Biochemist: This site on a PqqD family protein from Bacillota sets an exposed strand, with backbone groups to satisfy, beside helices that mix greasy and charged side chains. A binder has to accommodate both kinds of chemistry in a small space.

The target sequence is: MFMKIKEGFVRRNVGGSEVVVAVGKASVEFNAMINLNSTGAFIWSLLEKQADEKEIVDAMAEKYGIDTELASRDVRAFLEKARSAGVIEE

Our starting nanobody, numbered sequentially along the chain, is: QVQLVETGGGLVQPGGSLKLSCAASGSSISGYNVGWYRQAPGKQRELVATMSSGGTINSEDSVKGRFTISRDNAKNTVYLQMNSLKPEDTAVYYCNAWTEGMLALDYWGQGTQVTVSS

Here is the predicted structure of the unmutated complex.
């Protein structure tokens, strides 16, 4: 299943940290800040361009030199949080 | 996603008590760290009390023994019991819920005013 970040969520670098905020129409229903560590920012960047889970897992495994099983665990944890926050379009 | 709404603020005399409520809606906050912060006029927002998702409580020294944070996961609500109130406790009180990790969510309420005055 292909996934993409919903419109209206913009990424900013604030003091060396990656933060996501809702703007425009999205800001009416979304009142949180999202903090991304370096790994989270990488996954987020893939989702800005649309990706399926396998693509993200493979990209993670390649970038961090880790096996697919570990990458899959981390990607699933990220996607669970992103879905619960309502930022994913599937 | 989570929306936080604080209630229970008001005007109270020194030595009085108030109980603040923070109702969460949208999703359960049972897995979240939660906290209360306050901001007095002209001052920076400061931590009052926090409770980790595992139940560990931390409180600012000036409120220890007087303020108690608690939560009721069944009601999706966080509380702050404030006893022995002092004029220096006057502030807007904000509820906060947050997670940690690769994607960390950080939700804030809009605040409730507490005024402690003779």

How do they meet?

Structural biologist: Every structure and outcome here is a computational prediction about the interface, not a measurement. The binder's CDR3 runs along the target's strand, pairing backbones with M33, N35 and the adjoining loop residue N37, while its side chains reach toward the helices.

Biochemist: What does L103→Q do, in the middle of CDR3?

Structural biologist: Predicted affinity falls sharply. Leucine nestles among the target's I34, L36, W44, F78 and A82, whereas the glutamine mutant yields no reliable pose. Burying a polar amide in that hydrophobic pocket is probably costly.

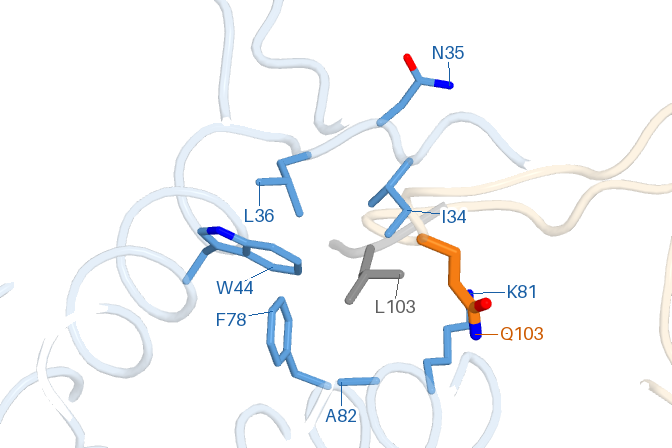
L103→Q laid onto the earlier pose near target I34, L36, W44 and F78, with the old side chain gray, the new one orange and target residues blue. Dashes in these pictures mark polar contacts in a single prediction; the discussion ignores those that don't recur across predictions.

Biochemist: And G101→W with Y107→L, both in CDR3?

Structural biologist: The pair underperforms badly in silico. G101 only grazes the target's N37 and K81, and Y107 rests against its A32. The mutant cannot be placed confidently, so I can't tell whether the added bulk or the lost ring matters more.

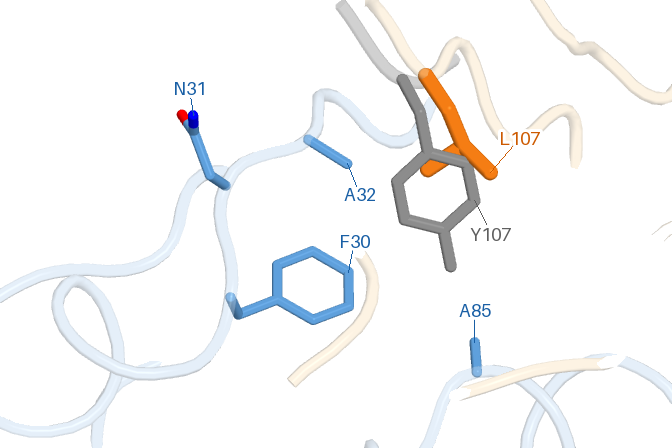
Y107→L beside target F30, N31, A32 and A85.

Biochemist: What about L103→W?

Structural biologist: The modelled interaction gets much weaker, with no dependable pose. Tryptophan is hydrophobic, but its rigid double ring is probably too large for the space leucine fills between the target's strand and helices. The starting design stays.

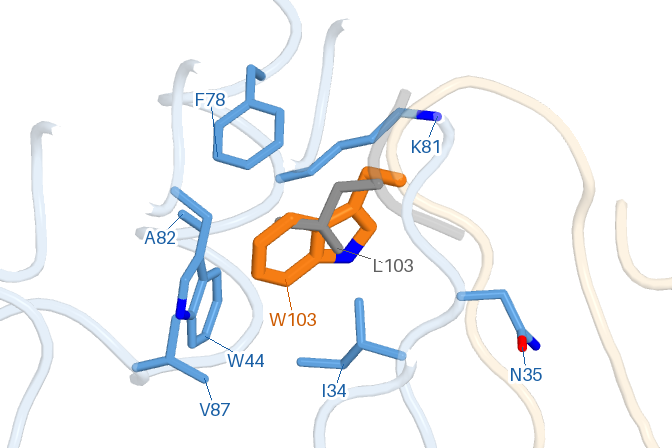
L103→W among target I34, W44, F78 and A82.

Biochemist: Suppose we combine S27→R in CDR1 with A104→L in CDR3.

Structural biologist: That is expected to reduce affinity greatly. S27 just brushes the target's S84, and A104 pairs its backbone with the target's N35. Both replacements add bulk, but with no trustworthy pose, neither can be singled out.

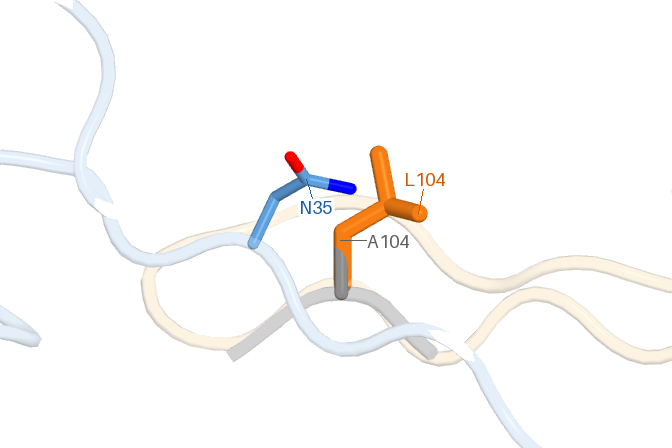
A104→L next to target N35.

Biochemist: How does a charge reversal in CDR3, E100→K, fare?

Structural biologist: Predicted affinity is essentially unchanged. Either residue hydrogen-bonds to the target's K81 through its backbone, which may explain why the sign of the charge matters so little. We keep glutamate.

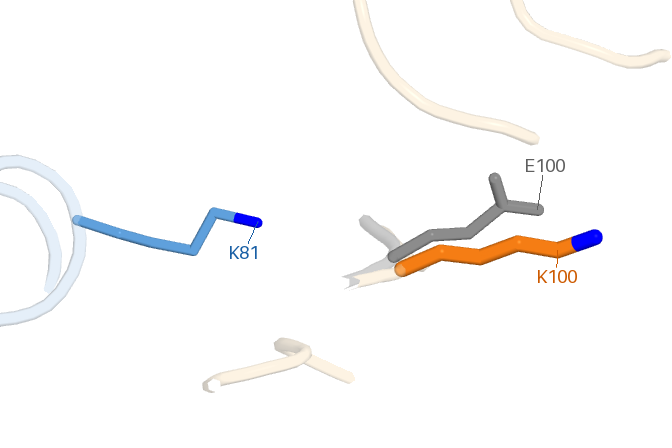
E100→K beside target K81.

Biochemist: And E100→L?

Structural biologist: This mutant underperforms by a wide margin in silico and has no convincing pose. Leucine could offer the target's K81 the same backbone bond, so the contacts don't explain it. Perhaps the loop needs a polar, solvent-friendly residue here, as both glutamate and lysine are.

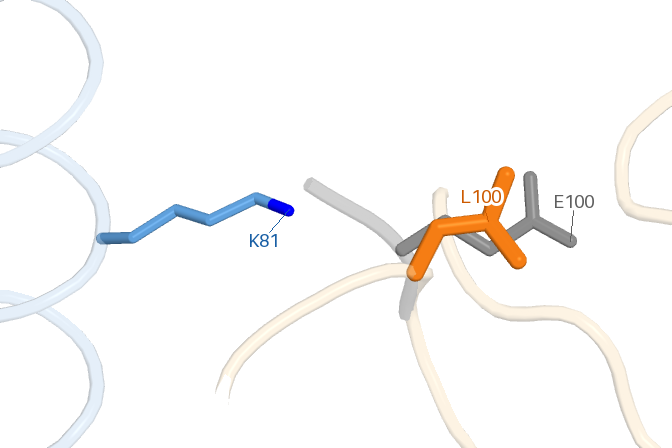
E100→L laid onto the earlier pose, beside target K81.

Biochemist: What happens with L103→E?

Structural biologist: The modelled interaction weakens drastically, and the binder's placement becomes uncertain. Although the target's K81 is nearby, leucine's side chain sits among hydrophobic residues, where a carboxylate would presumably shed its water with little in return.

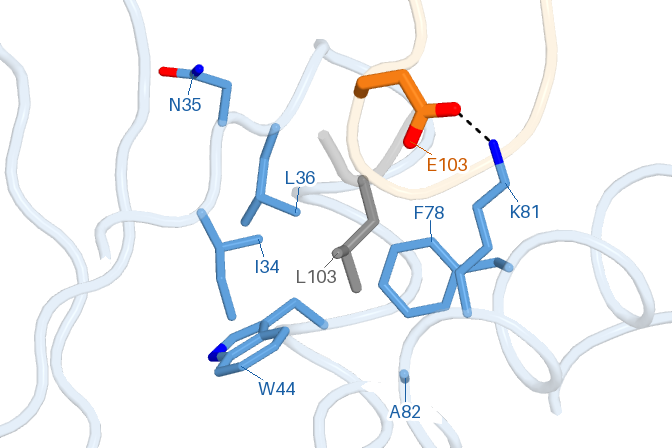
L103→E near target I34, L36, W44, F78 and K81.

Biochemist: What about removing a methyl group, with A104→G?

Structural biologist: Predicted affinity rises, making this the best design so far. Glycine keeps alanine's backbone pairing with the target's N35, and no new contact accounts for the gain. It may let the loop settle more comfortably against the strand.

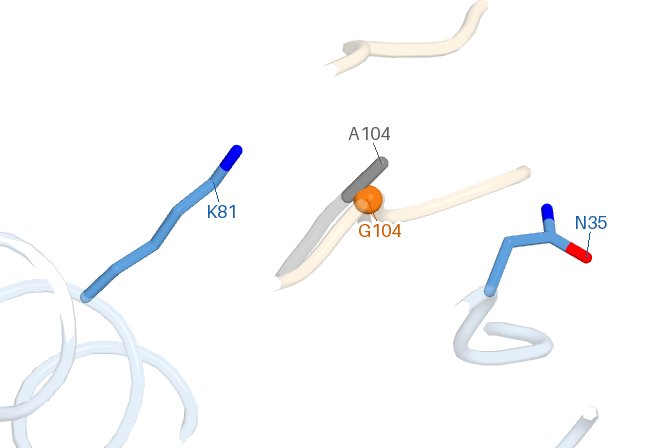
A104→G with target N35 and K81.

Biochemist: On that glycine design, what do L103→I and L105→R do together?

Structural biologist: They are expected to cut affinity severely. L103 fills the pocket, and L105 lies against the target's A32 and A85; the mutant has no credible pose. Isoleucine's branching near the backbone may fit poorly, or arginine may dislike the nonpolar patch, but the effects can't be separated.

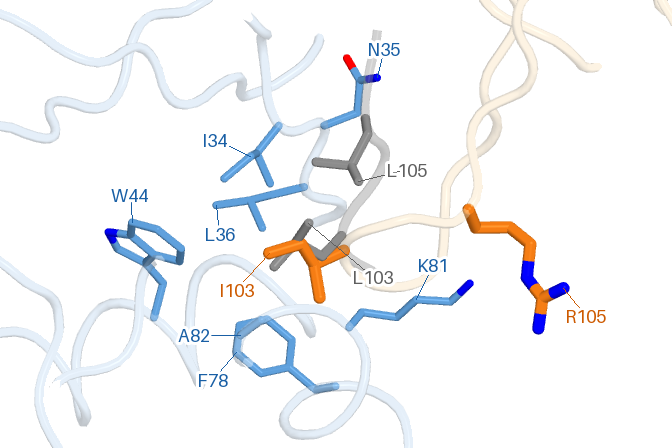
L103→I and L105→R, shown with target I34, L36, W44, F78 and A82.

Biochemist: And G104→I?

Structural biologist: It underperforms the glycine design in silico. Isoleucine keeps the backbone pairing and leans on the target's N35, while the binder's Q1 gains a backbone bond to target S84 and its L105 reaches target I34. However, the binder's T99 and L103 lose their hydrogen bonds to target K81. Bulk here seems to nudge the loop off that lysine, so glycine stays.

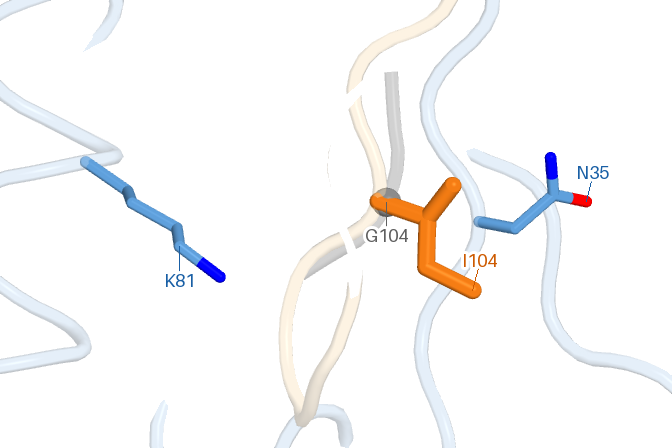
G104→I with target N35 and K81.

Biochemist: How does L103→M combined with D106→E, further along CDR3, compare?

Structural biologist: The modelled interaction gets stronger, and both replacements enter the best design so far. Methionine, flexible and nonpolar, keeps leucine's pocket contacts except the one with the target's W44. Glutamate retains the backbone pairing with target M33, but trades aspartate's packing against that residue for a hydrogen bond to target N35. Its longer reach may help, though the gain belongs to the pair.

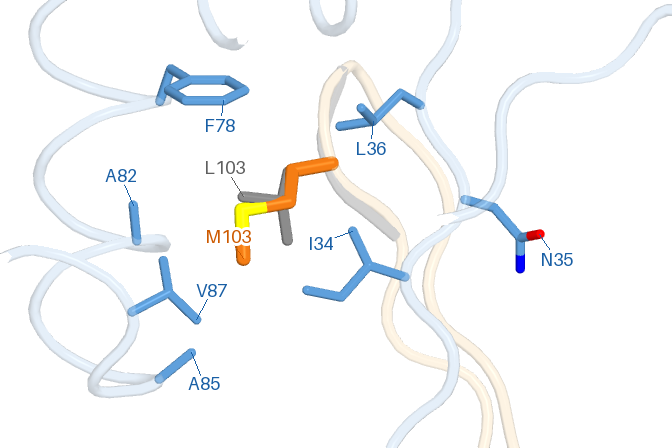
L103→M among target I34, L36, F78 and A82.

Biochemist: What does T99→D do, earlier in the loop?

Structural biologist: It outperforms in silico and is carried forward. Threonine's hydrogen bond to the target's K81 becomes a salt bridge, and the binder's Q1 gains a hydrogen bond to the backbone of target N31. Giving the lysine an opposite charge is the likely benefit.

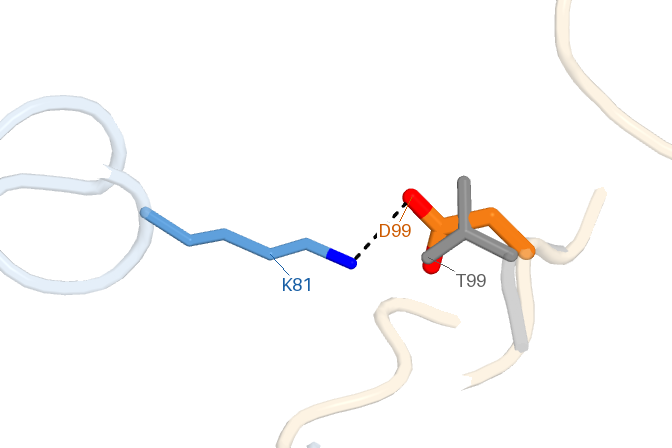
T99→D beside target K81.

Biochemist: With aspartate in place, what about Y107→P?

Structural biologist: Predicted affinity drops steeply. Tyrosine lies against the target's N31 and A32, which proline hardly reaches, and the pose shifts. The binder's Y37 and N96 now meet target M33, and its Q44 meets target V23, but its Q1 and V2 lose their hydrogen bonds to target N31, and Q1 leaves target F30. Losing the broad ring while constraining the backbone probably unsettles this edge of the interface.

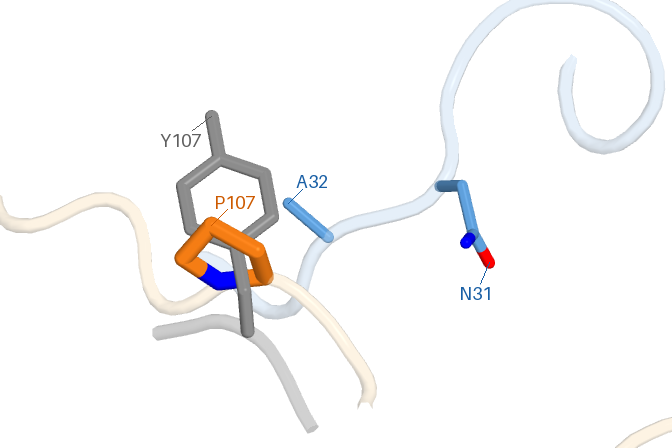
Y107→P beside target N31 and A32.

Biochemist: And Y107→H?

Structural biologist: That replacement is expected to reduce affinity. Histidine still touches the target's A32 but no longer N31. The binder's V2 also loses its bond to N31, and its L105 slips off A32. A smaller, more polar ring apparently supports this corner less well, so tyrosine remains.

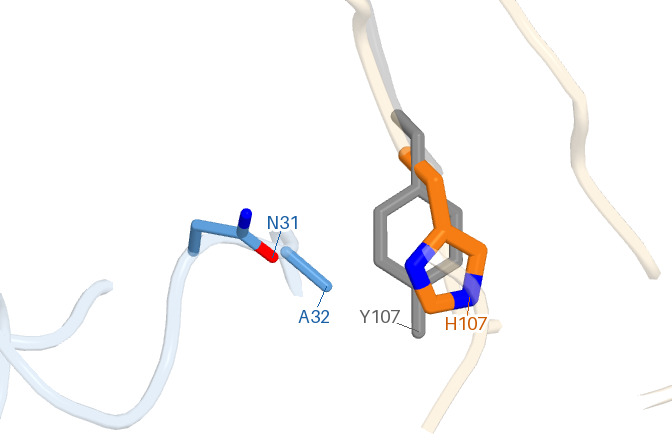
Y107→H beside target N31 and A32.

Biochemist: What comes of D99→E together with M102→T, also in CDR3?

Structural biologist: The modelled interaction gets weaker. Glutamate preserves the salt bridge to the target's K81. Threonine keeps methionine's backbone pairing with target N37 and its contacts with N37, T39 and F78, but falls short of D74. That lost reach is a plausible cause, although the longer acid could contribute too.

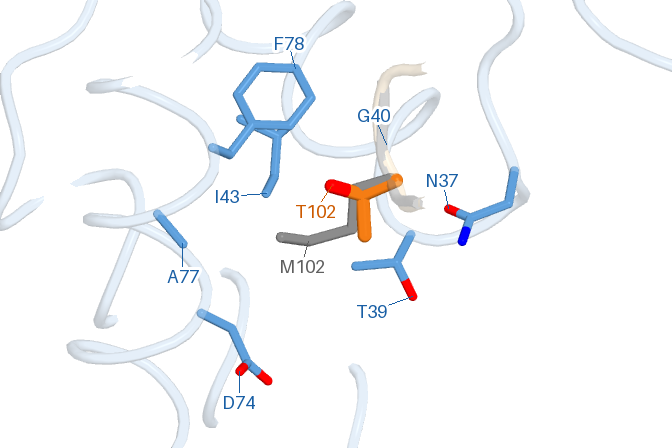
M102→T near target N37, T39, D74 and F78.

Biochemist: What if we restore leucine, with M103→L?

Structural biologist: Predicted affinity holds about level, so methionine stays. In this design it contacts the target's L36, F78 and A82; leucine adds I34, W44 and K81, and the binder's L105 picks up target A85. More contacts bring no clear advantage. This also hints that D106→E drove the earlier joint gain, though position 99 has changed since.

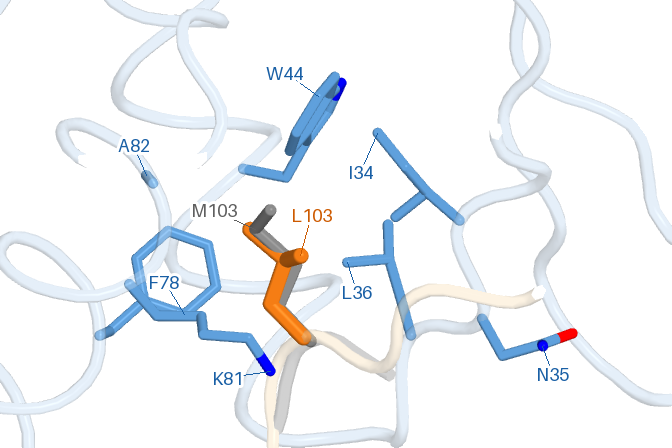
M103→L among target I34, L36, W44, F78, K81 and A82.

Biochemist: And M102→I on its own?

Structural biologist: The mutant underperforms in silico. Like threonine, isoleucine holds on to the target's N37, T39 and F78 but misses D74. Since it is nonpolar, greasiness alone seems insufficient, and methionine's long, unbranched chain probably suits this surface better.

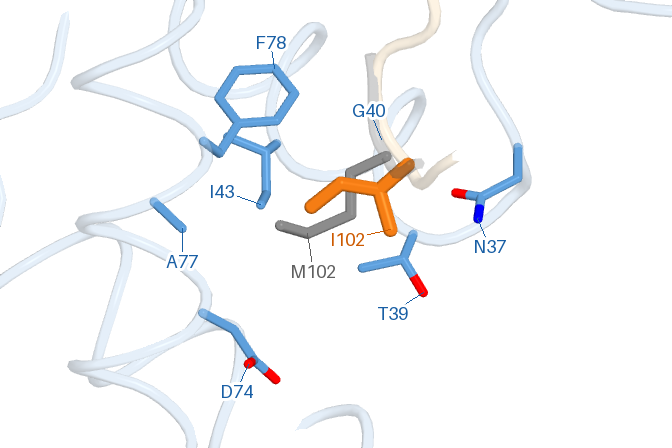
M102→I near target N37, T39, D74 and F78.

Biochemist: How about G104→L with E106→D?

Structural biologist: The modelled interaction becomes far weaker. Both backbone pairings survive and leucine presses against the target's N35, but aspartate gives up glutamate's hydrogen bond to N35 and rests on M33 instead. Elsewhere, the binder's E100 gains a backbone bond to target K81 and its M103 reaches target W44, without rescuing the design. Crowding at 104 and the shorter acid could both contribute.

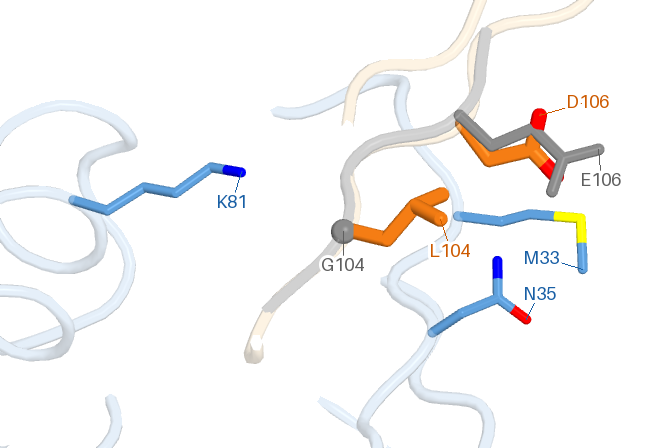
G104→L and E106→D with target M33, N35 and K81.

Biochemist: Which design comes out best overall?

Structural biologist: The one carrying T99→D, L103→M, A104→G and D106→E. It has a confidently modelled interface and far outperforms the starting nanobody in silico.

Its sequence is: QVQLVETGGGLVQPGGSLKLSCAASGSSISGYNVGWYRQAPGKQRELVATMSSGGTINSEDSVKGRFTISRDNAKNTVYLQMNSLKPEDTAVYYCNAWDEGMMGLEYWGQGTQVTVSS

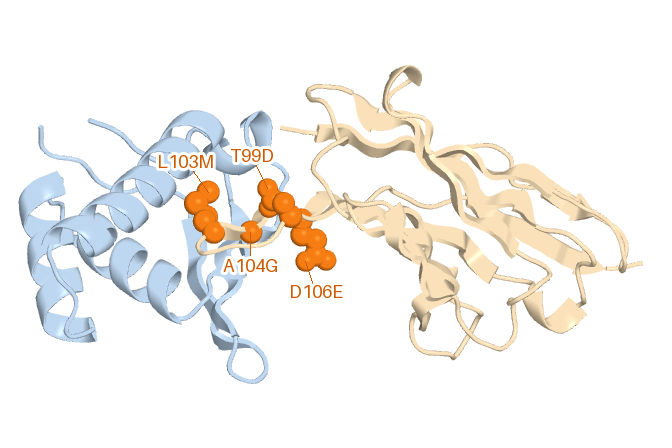
The final complex, with the target pale blue, the binder pale orange and side chains that differ from the start as orange spheres.

Biochemist: So what does this target want from a binder?

Structural biologist: The predictions favor a CDR3 whose backbone pairs with the target's N37, N35 and M33 through binder positions 102, 104 and 106. Along that stretch, they prefer long, flexible methionine at 102, leucine or methionine in the hydrophobic pocket at 103, and glycine at 104. Around it, they favor aspartate at 99 facing the target's K81, and tyrosine at 107 against the target's N31 and A32, where the binder's N-terminus also docks. Glutamate at 106 and leucine at 105 belong to the favored design, though neither is tested alone, and position 100 accepts either charge.

They argue against polar, charged or oversized side chains at 103, bulk at 104, shorter branched residues at 102, leucine at 100, and proline or histidine at 107. At this site, predicted affinity seems to depend more on each side chain suiting its surroundings than on adding contacts.